Reading a nanobody interface on a LuxR family regulator

The surface this nanobody covers is made of helices and nearby loops, with exposed leucines and aromatic rings among charged side chains. It belongs to a LuxR family transcriptional regulator from Cytophagaceae, possibly shown here as a single domain.

Target sequence: MKKSSQFSDFDFTSREIEILRLAKNAYSCKEIADLLFISELTVRKHRQNILLKIGCTGKKEFRKFLREIILPPP

Starting nanobody: QVQLQESGGGLVQPGGSLRLSCAASGRIYSPRGMSWFRQAPGKEREFVATADFTRDATFYADSVQGRFTVSRDNAKNTVYLQMNSLKPEDTAVYYCAIADLLPSGSTKHYWGQGTQVTVSS

Folding the sequences together gives this model.
């Protein structure tokens, strides 16, 4: 079966999808916090939950995931 | 202090359109962006759309993608939310908000008072 890294494989919340979309466009946690009007701590907590769902342990691995993940279509 | 005023809300039929405006006034140092949020009765406030002024980019919640468009008037501190193909689920109070980057490096967030959008079936 030909299957790319689909967002649906990880059971992400709507907020996690919003954060992933911005992170995929190289937005920092602070920039995400600024635009979503939440604290930087809250953004980091969401990122941590995302890392747990995907099983990622490092920054390099997460950046690779961001390059490869296919998010919900526009 | 920064003041935000939303306008353009109202009652519209499903499938209709509305254009919301948000005008910012007062002392703004360096606006990062302006965002739209909405809150339906009994629900939490949710993100709708953002205009990032630094990277000249826009982002949308999945529920409004393809139906809503945010735009900016560069000659004014004003953003617009064009809402097309409206559904009853879009009924909410719509708030605009601005993120202002202060010289200190911190960000100050300001919120408007909201404008009601009602989509009746």
């Amino acid at each position: 079966m030909k299957k790319s890294s689909q967002f649906s494989d990880f059971d992400f919340t709507s907020r996690e999808i919003e954060i992933l979309r911005l992170a995929k466009n190289a937005y920092s946690c602070k920039e995400i916090a600024d635009l979503l009007f939440i604290s930087e701590l809250t953004v980091r907590k969401h990122r941590q939950n995302i890392l747990l769902k995907i099983g990622c342990t490092g920054k390099k691995e997460f950046r690779k995931f961001l390059r490869e993940i296919i998010l919900p279509p526009p | 202090q920064v003041q935000l005023q939303e306008s353009g809300g109202g009652l519209v039929q499903p499938g209709g359109s509305l254009r919301l405006s948000c005008a910012a006034s007062g002392r703004i140092y360096s606006p990062r962006g302006m965002s739209w949020f909405r809150q339906a009765p009994g629900k939490e406030r949710e993100f709708v759309a953002t205009a990032d002024f630094t990277r000249d980019a826009t982002f949308y919640a999945d529920s409004v993608q393809g139906r809503f468009t945010v735009s900016r008037d560069n000659a004014k501190n004003t953003v617009y939310l064009q809402m097309n193909s409206l559904k009853p689920e879009d009924t909410a109070v719509y708030y605009c908000a601005i993120a202002d980057l202060l010289p200190s490096g911190s960000t100050k967030h300001y919120w408007g008072q909201g404008t009601q959008v009602t989509v009746s079936s």

All structures and outcomes below are predictions from a model, and none has been checked by experiment. Numbering runs sequentially along each chain rather than following an antibody scheme. Substitutions are always in the binder, and each variant is compared with its parent, the best design so far.

Binder H109, in CDR3, rests against target F37. What does H109R do?

Result: It is predicted to improve binding and becomes the parent. Arginine keeps the ring contact and hydrogen-bonds to the backbone of target A33, F37 and I38, so its longer reach probably explains the gain. Binder R32 also gains a salt bridge to target D34, while approaching the like-charged target K30.

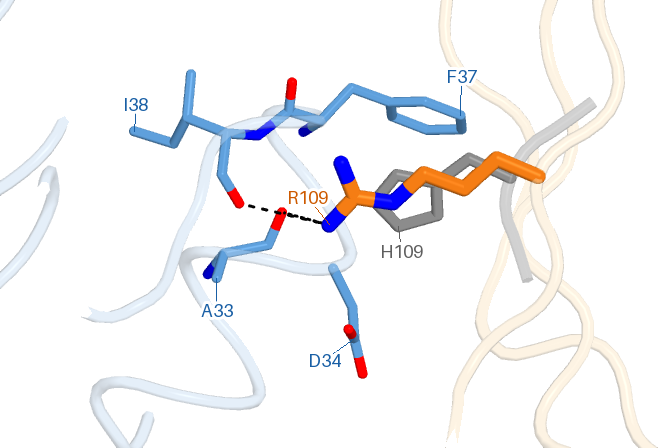
H109R beside target A33, D34, F37 and I38, with the old side chain gray, the new one orange and target residues blue. The close-ups each come from a single predicted structure, whose polar contacts are dashed; some don't hold up in repeat predictions, and the text doesn't count them.

Binder R32, in CDR1, forms salt bridges with target E31 and D34, touches L35 and lies near K30. How does R32Y compare?

Result: It ranks far lower. Tyrosine hydrogen-bonds to target K30 and touches D34, but its neutral ring cannot form the salt bridges, a likely cost on this acidic patch. Binder R55 and R109 also lose some backbone bonding to the target.

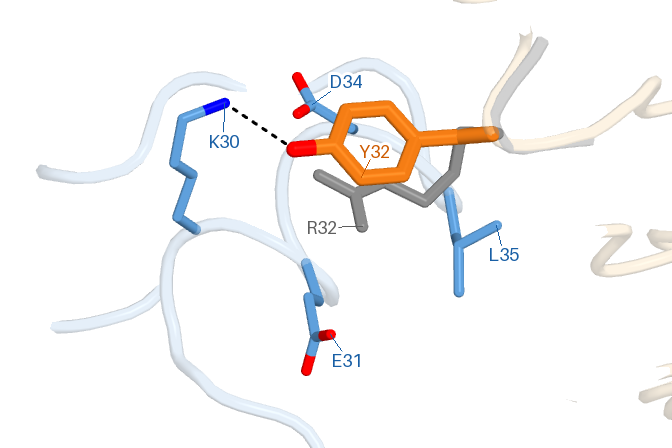
R32Y with target K30, E31, D34 and L35.

Binder A97, at the base of CDR3, touches target F37. What follows from A97I?

Result: The variant badly underperforms in silico, and the model cannot place it reliably. A branched side chain may be too bulky beside the target's ring.

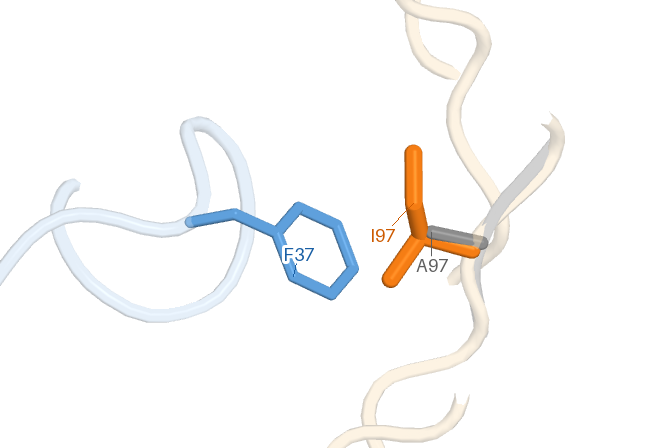
A97I next to target F37.

Binder T54, in CDR2, makes no consistent contact with the target. What is the effect of T54V?

Result: It is superior by the score and is carried forward. Valine also stays clear of the target. Binder R32 loses both its salt bridge to target D34 and its closeness to K30, but these contacts do not clearly explain the gain.

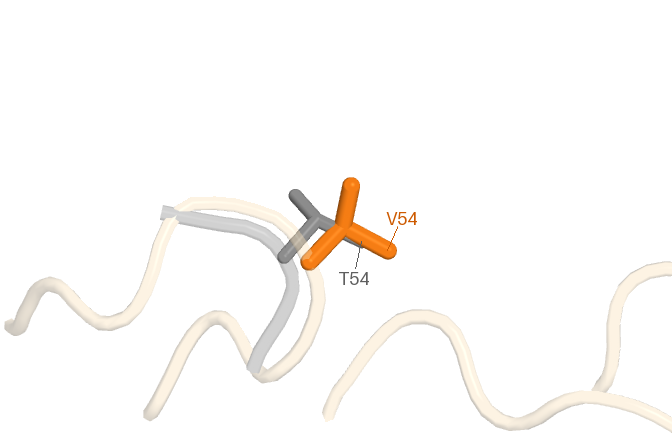
T54V, with no target residue near enough to draw.

Binder S106, in CDR3, has no lasting contact with the target. How does S106D fare?

Result: The ranking is essentially unchanged, and the parent stays. The aspartate finds no target partner, which probably makes its charge unimportant.

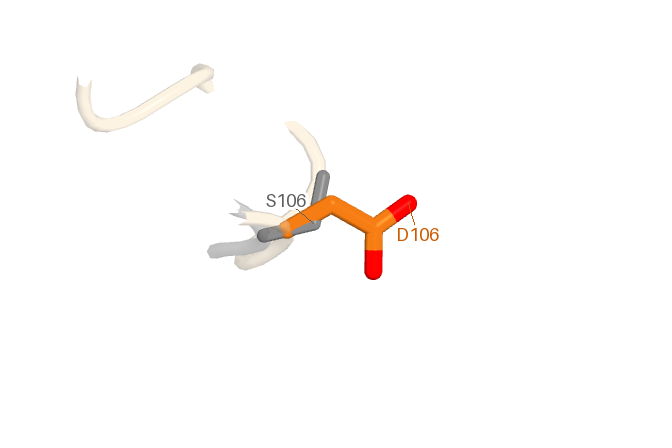
S106D, with no target residue in drawing range.

Binder R32 pairs with target E31 and touches D34 and L35. Binder S35, in CDR1, hydrogen-bonds to the backbone of target L35 and, like binder A97, touches target F37. What happens with R32F, S35Y and A97Y together?

Result: The combination is predicted to impair binding severely, and no dependable pose emerges. Lost charge and crowding by the rings are both plausible, but no single substitution can be blamed.

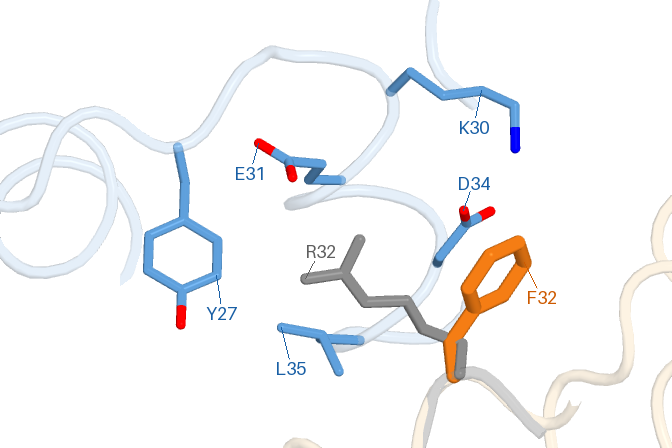
R32F near target Y27, K30, E31, D34 and L35, with the variant laid onto the parent's pose.

Binder Y29, in CDR1, does not steadily engage the target. What does Y29S change?

Result: The variant ranks about level with the parent and is not kept. Serine makes no regular contact either, suggesting that the ring contributes little to the interface.

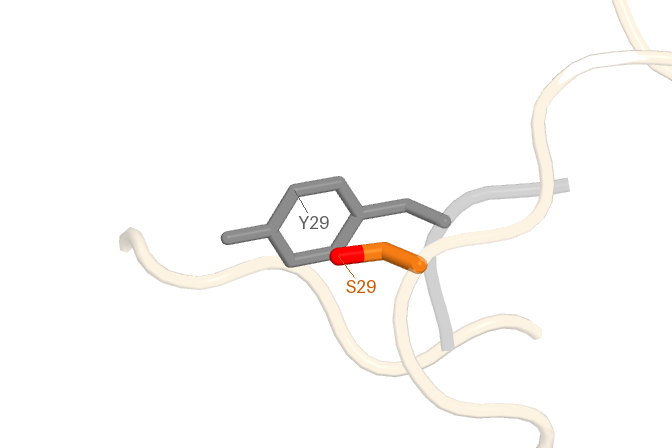
Y29S, with no target residue close enough to show.

Binder R55, in CDR2, hydrogen-bonds to the backbone of target N25 and A26, lies against Y27 and forms a salt bridge with E31. How does R55L compare?

Result: It is far inferior by the score, with no trustworthy placement. Leucine offers neither charge nor side-chain hydrogen bonds, so it probably removes an anchor.

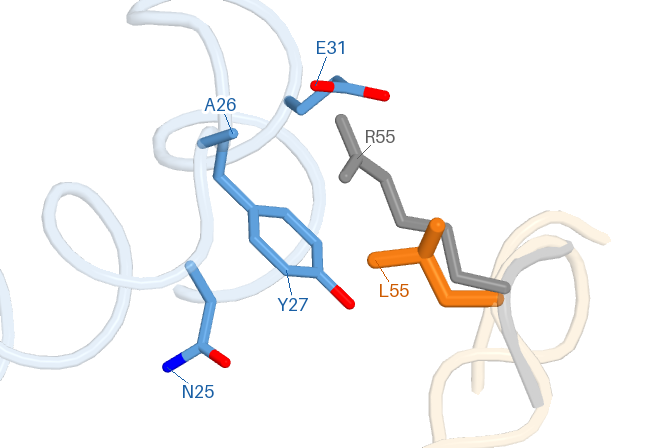
R55L near target N25, A26, Y27 and E31, with the variant laid onto the parent's pose.

Binder S35 bonds to the backbone of target L35, and binder R109 to that of target A33 and I38. Both touch target F37, as does binder A99 in CDR3. What follows from S35N, A99K and R109H?

Result: This variant ranks far lower, and its pose is uncertain. It undoes the earlier arginine gain while enlarging other side chains around the target's ring, and these effects cannot be separated here.

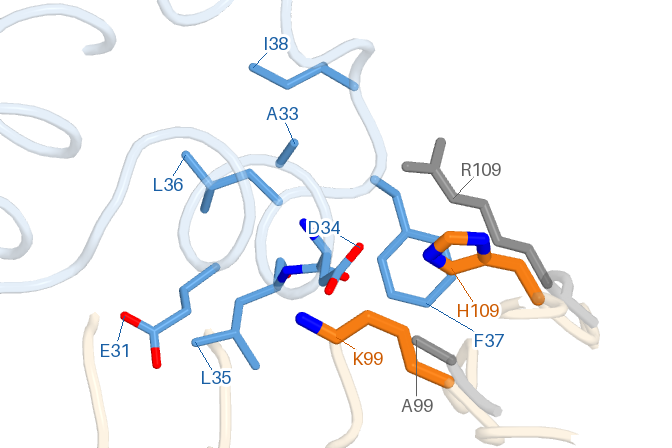
R109H and A99K near target E31 and A33 through I38, with the variant laid onto the parent's pose.

Binder D52, in CDR2, hydrogen-bonds to target Y27 and touches both Y27 and L35. What does D52L do?

Result: A large loss of binding is predicted, and the model settles on no clear arrangement. Leucine cannot make that hydrogen bond, which suggests that the site needs a polar partner for the tyrosine.

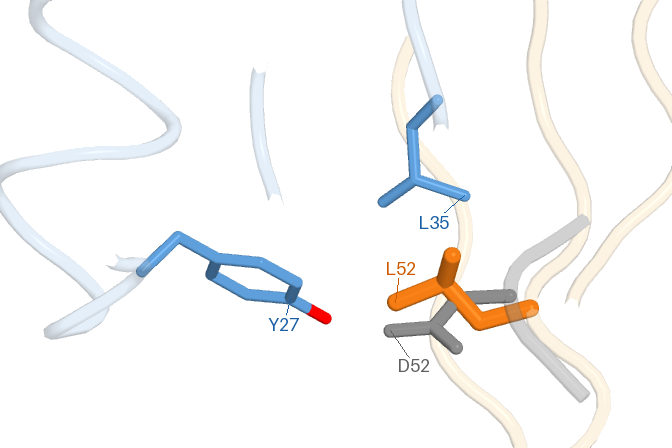
D52L near target Y27 and L35, with the variant laid onto the parent's pose.

Binder F59, in CDR2, lies against target R21, L22, N25 and Y27. How does F59Y fare?

Result: It underperforms in silico by a wide margin. Tyrosine keeps target L22 and Y27 and hydrogen-bonds to the latter, but loses R21 and N25. Accommodating the hydroxyl may cost more in fit than the new bond repays.

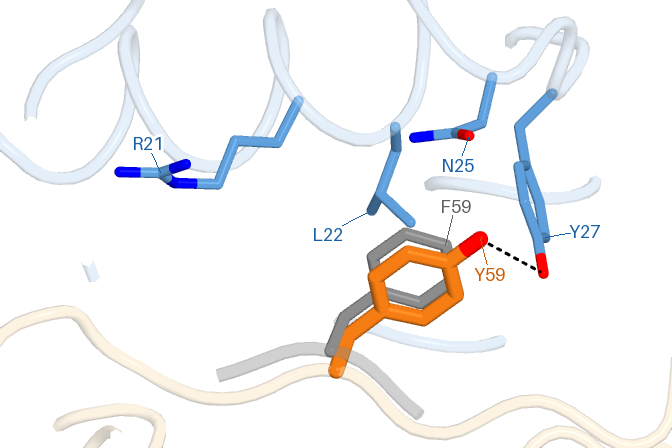
F59Y with target R21, L22, N25 and Y27.

Binder S35 bonds to the backbone of target L35 and touches target F37. What is the effect of S35N alone?

Result: It ranks much lower. Asparagine still touches the ring but loses the backbone bond, and binder T107 loses its hydrogen bonds to target K30 and D34. The larger side chain probably disturbs a close fit, and could by itself account for the earlier combination that included it.

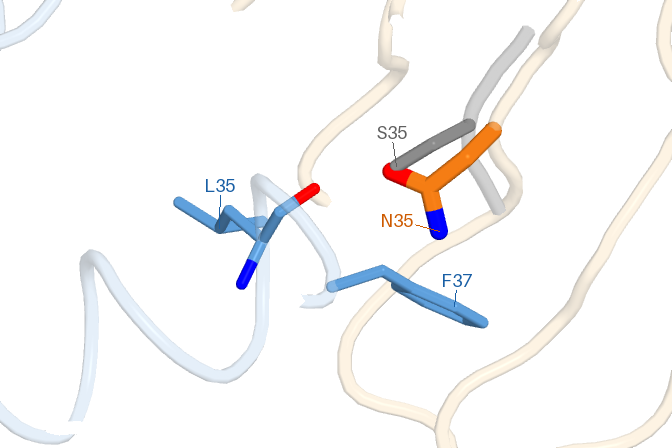
S35N with target L35 and F37.

Binder S35 contacts target L35 and F37, binder D52 contacts target Y27 and L35, and binder R55 contacts target N25, A26, Y27 and E31. What happens with S35T, D52T and R55F?

Result: The variant is far inferior by the score, and the pose shifts. Binder T35 keeps the backbone bond, while T52 touches target Y27 without hydrogen bonding. Binder F55 covers target R21, L22, N25 and Y27, apparently displacing binder F59, and binder D62 loses its salt bridge to target R21. The new packing seems a poor trade for CDR2's polar contacts.

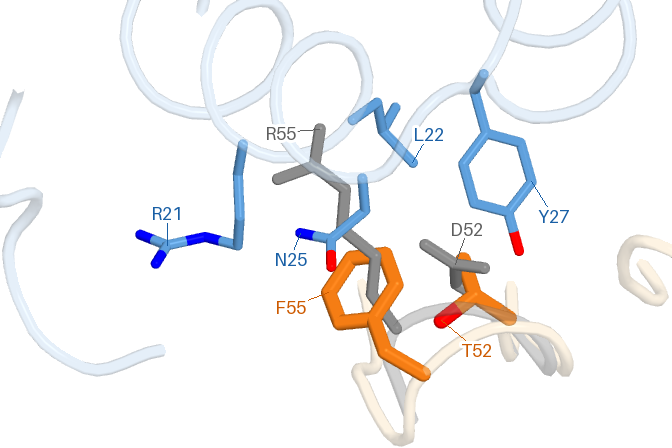
R55F and D52T with target R21, L22, N25 and Y27, the parent laid onto the new pose.

In the parent, binder S35 meets the backbone of target L35 and the ring of target F37. How does S35D compare?

Result: It is predicted to impair binding greatly and cannot be positioned with confidence. Aspartate adds bulk, as asparagine does, and probably also buries a charge against a nonpolar surface.

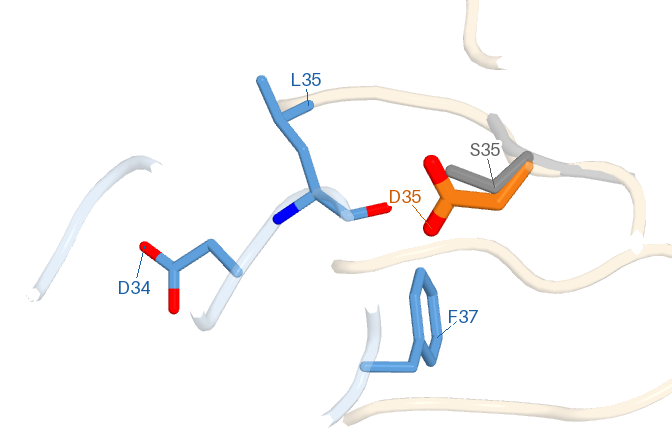
S35D near target D34, L35 and F37, with the variant laid onto the parent's pose.

Binder R32 forms a salt bridge with target E31 and touches D34 and L35. What does R32K do?

Result: It ranks lower. Lysine pairs with target D34 instead of E31 and sits near the positive K30, while binder T107 loses its bond to D34. Charge alone seems insufficient, since both lysine and tyrosine give up target E31.

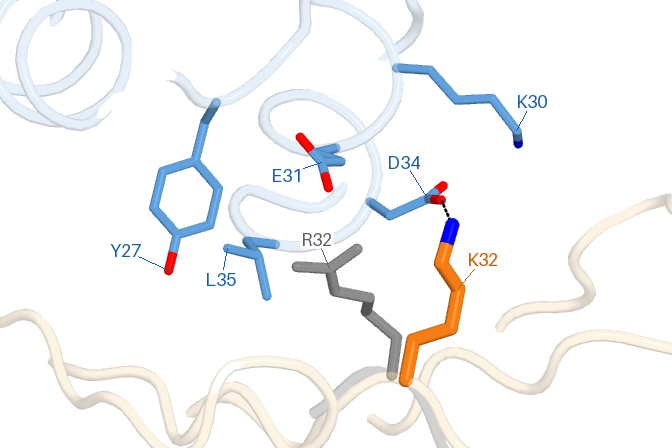
R32K with target Y27, K30, E31, D34 and L35.

Binder F59 spans target R21, L22, N25 and Y27. What follows from F59L?

Result: The variant underperforms in silico, though less severely than F59Y. Leucine keeps target R21 and L22 but loses N25 and Y27. Together, these variants suggest that a plain aromatic ring fits this patch best.

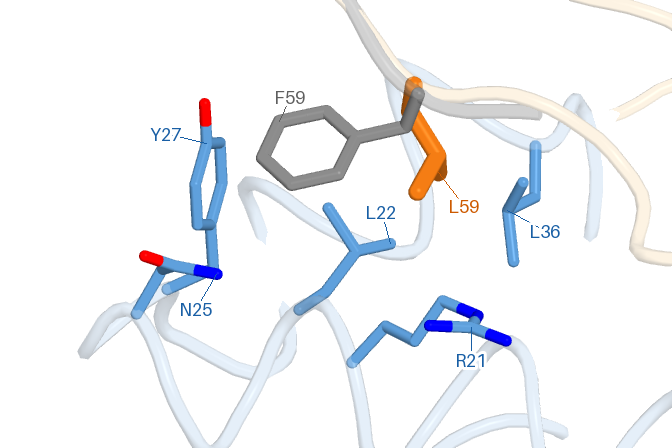
F59L with target R21, L22, N25, Y27 and L36.

Binder G33, in CDR1, grazes target L35, binder A97 touches target F37, and binder L101, in CDR3, brushes target K30 and D34. How do G33A, A97M and L101N fare together?

Result: They rank far lower, with no reliable pose. Methionine may crowd binder position 97, as isoleucine seems to, but its role is not isolated.

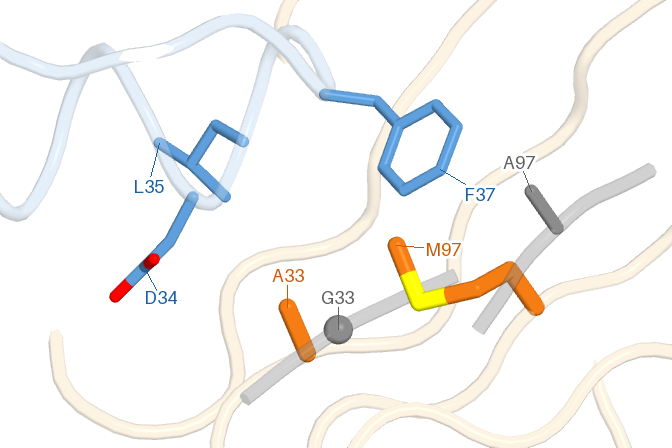
A97M and G33A near target D34, L35 and F37.

In CDR3, binder A99 touches target F37, binder G105 skims target K30, and binder R109 contacts target F37 and the backbone of A33 and I38. What happens with A99Q, G105D and R109K?

Result: Predicted binding is heavily impaired. Binder Q99 bonds to the backbone of target D34 and K109 pairs with its side chain, both still touching target F37, while D105 only skims K30. Arginine's backbone bonds disappear, along with binder S35's contacts and binder T107's bond to target K30. These shared losses probably outweigh the additions.

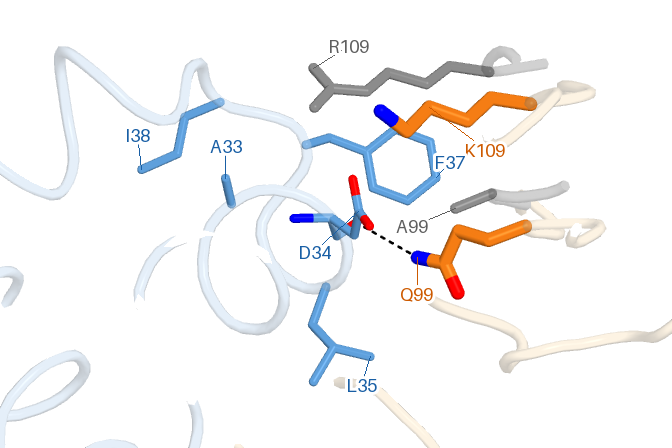
R109K and A99Q with target A33, D34, L35, F37 and I38.

Binder Y29 has no regular target contact, binder G33 grazes target L35, and binder A97 touches target F37. What follows from Y29S, G33W and A97S?

Result: The variant outperforms the parent in silico and replaces it. Binder W33 lies against target Y27 and L35 and hydrogen-bonds to D34, while binder S29 and S97 make no steady contact. Binder F47 and T50 now reach target L35, and binder R45 reaches target F37. Binder S35 loses its contacts, so its backbone bond appears dispensable in this setting. Tryptophan's broad ring is a plausible source of the gain, since Y29S alone is neutral, but G33W and A97S are never separated.

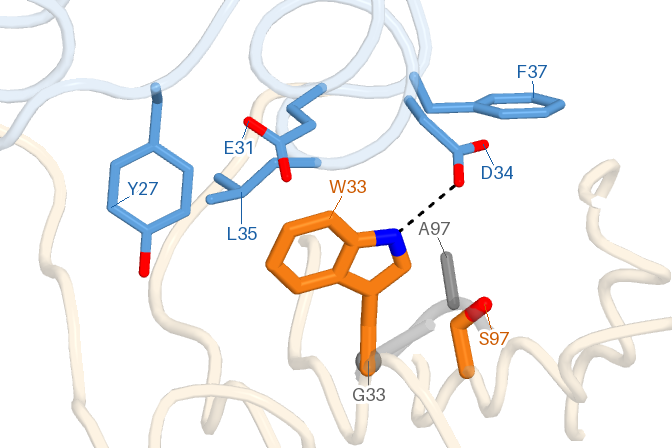
G33W and A97S with target Y27, E31, D34, L35 and F37.

This variant is the best overall, carrying Y29S, G33W, T54V, A97S and H109R. It ranks far higher than the starting design, and its predicted interface is moderately confident.

Final nanobody: QVQLQESGGGLVQPGGSLRLSCAASGRISSPRWMSWFRQAPGKEREFVATADFVRDATFYADSVQGRFTVSRDNAKNTVYLQMNSLKPEDTAVYYCSIADLLPSGSTKRYWGQGTQVTVSS

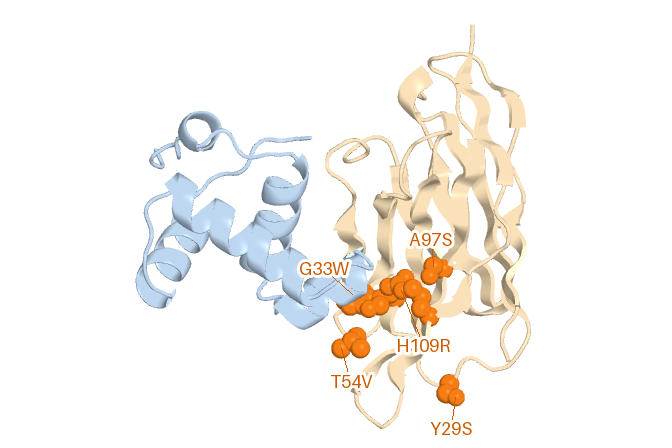
The whole final complex, with the target pale blue, the binder pale orange and side chains that differ from the start as orange spheres.

The predictions favor a binder that surrounds the target's exposed Y27, L35 and F37 and supplies well-placed polar partners around them. At binder positions 32 and 55 they favor arginine, pairing with target E31, with R55 also bonding to the backbone of target N25 and A26. Binder position 52 suits aspartate, bonded to target Y27, and position 59 suits phenylalanine, covering target L22, N25 and Y27. Tryptophan at binder position 33 fits against target Y27, L35 and D34, although its support comes from a combination.

Around target F37, the predictions favor arginine at binder position 109, which touches the ring and bonds to nearby backbone. Binder T107 bonds to target D34, and the binder's framework residues F37, R45, F47 and W111 cover the target stretch from L35 to F37, though none of these is varied. Binder positions 29 and 106 tolerate the changes tried, and valine is preferred at 54 for unclear reasons.

The predictions argue against larger or charged replacements for binder S35, bulk at binder position 97, leucine at 52 or 55, and even conservative swaps at 32 and 59. Enlarging binder A99 also ranks poorly, though only combinations test it. A new hydrogen bond or salt bridge is no assurance of better predicted binding when it displaces contacts that already fit.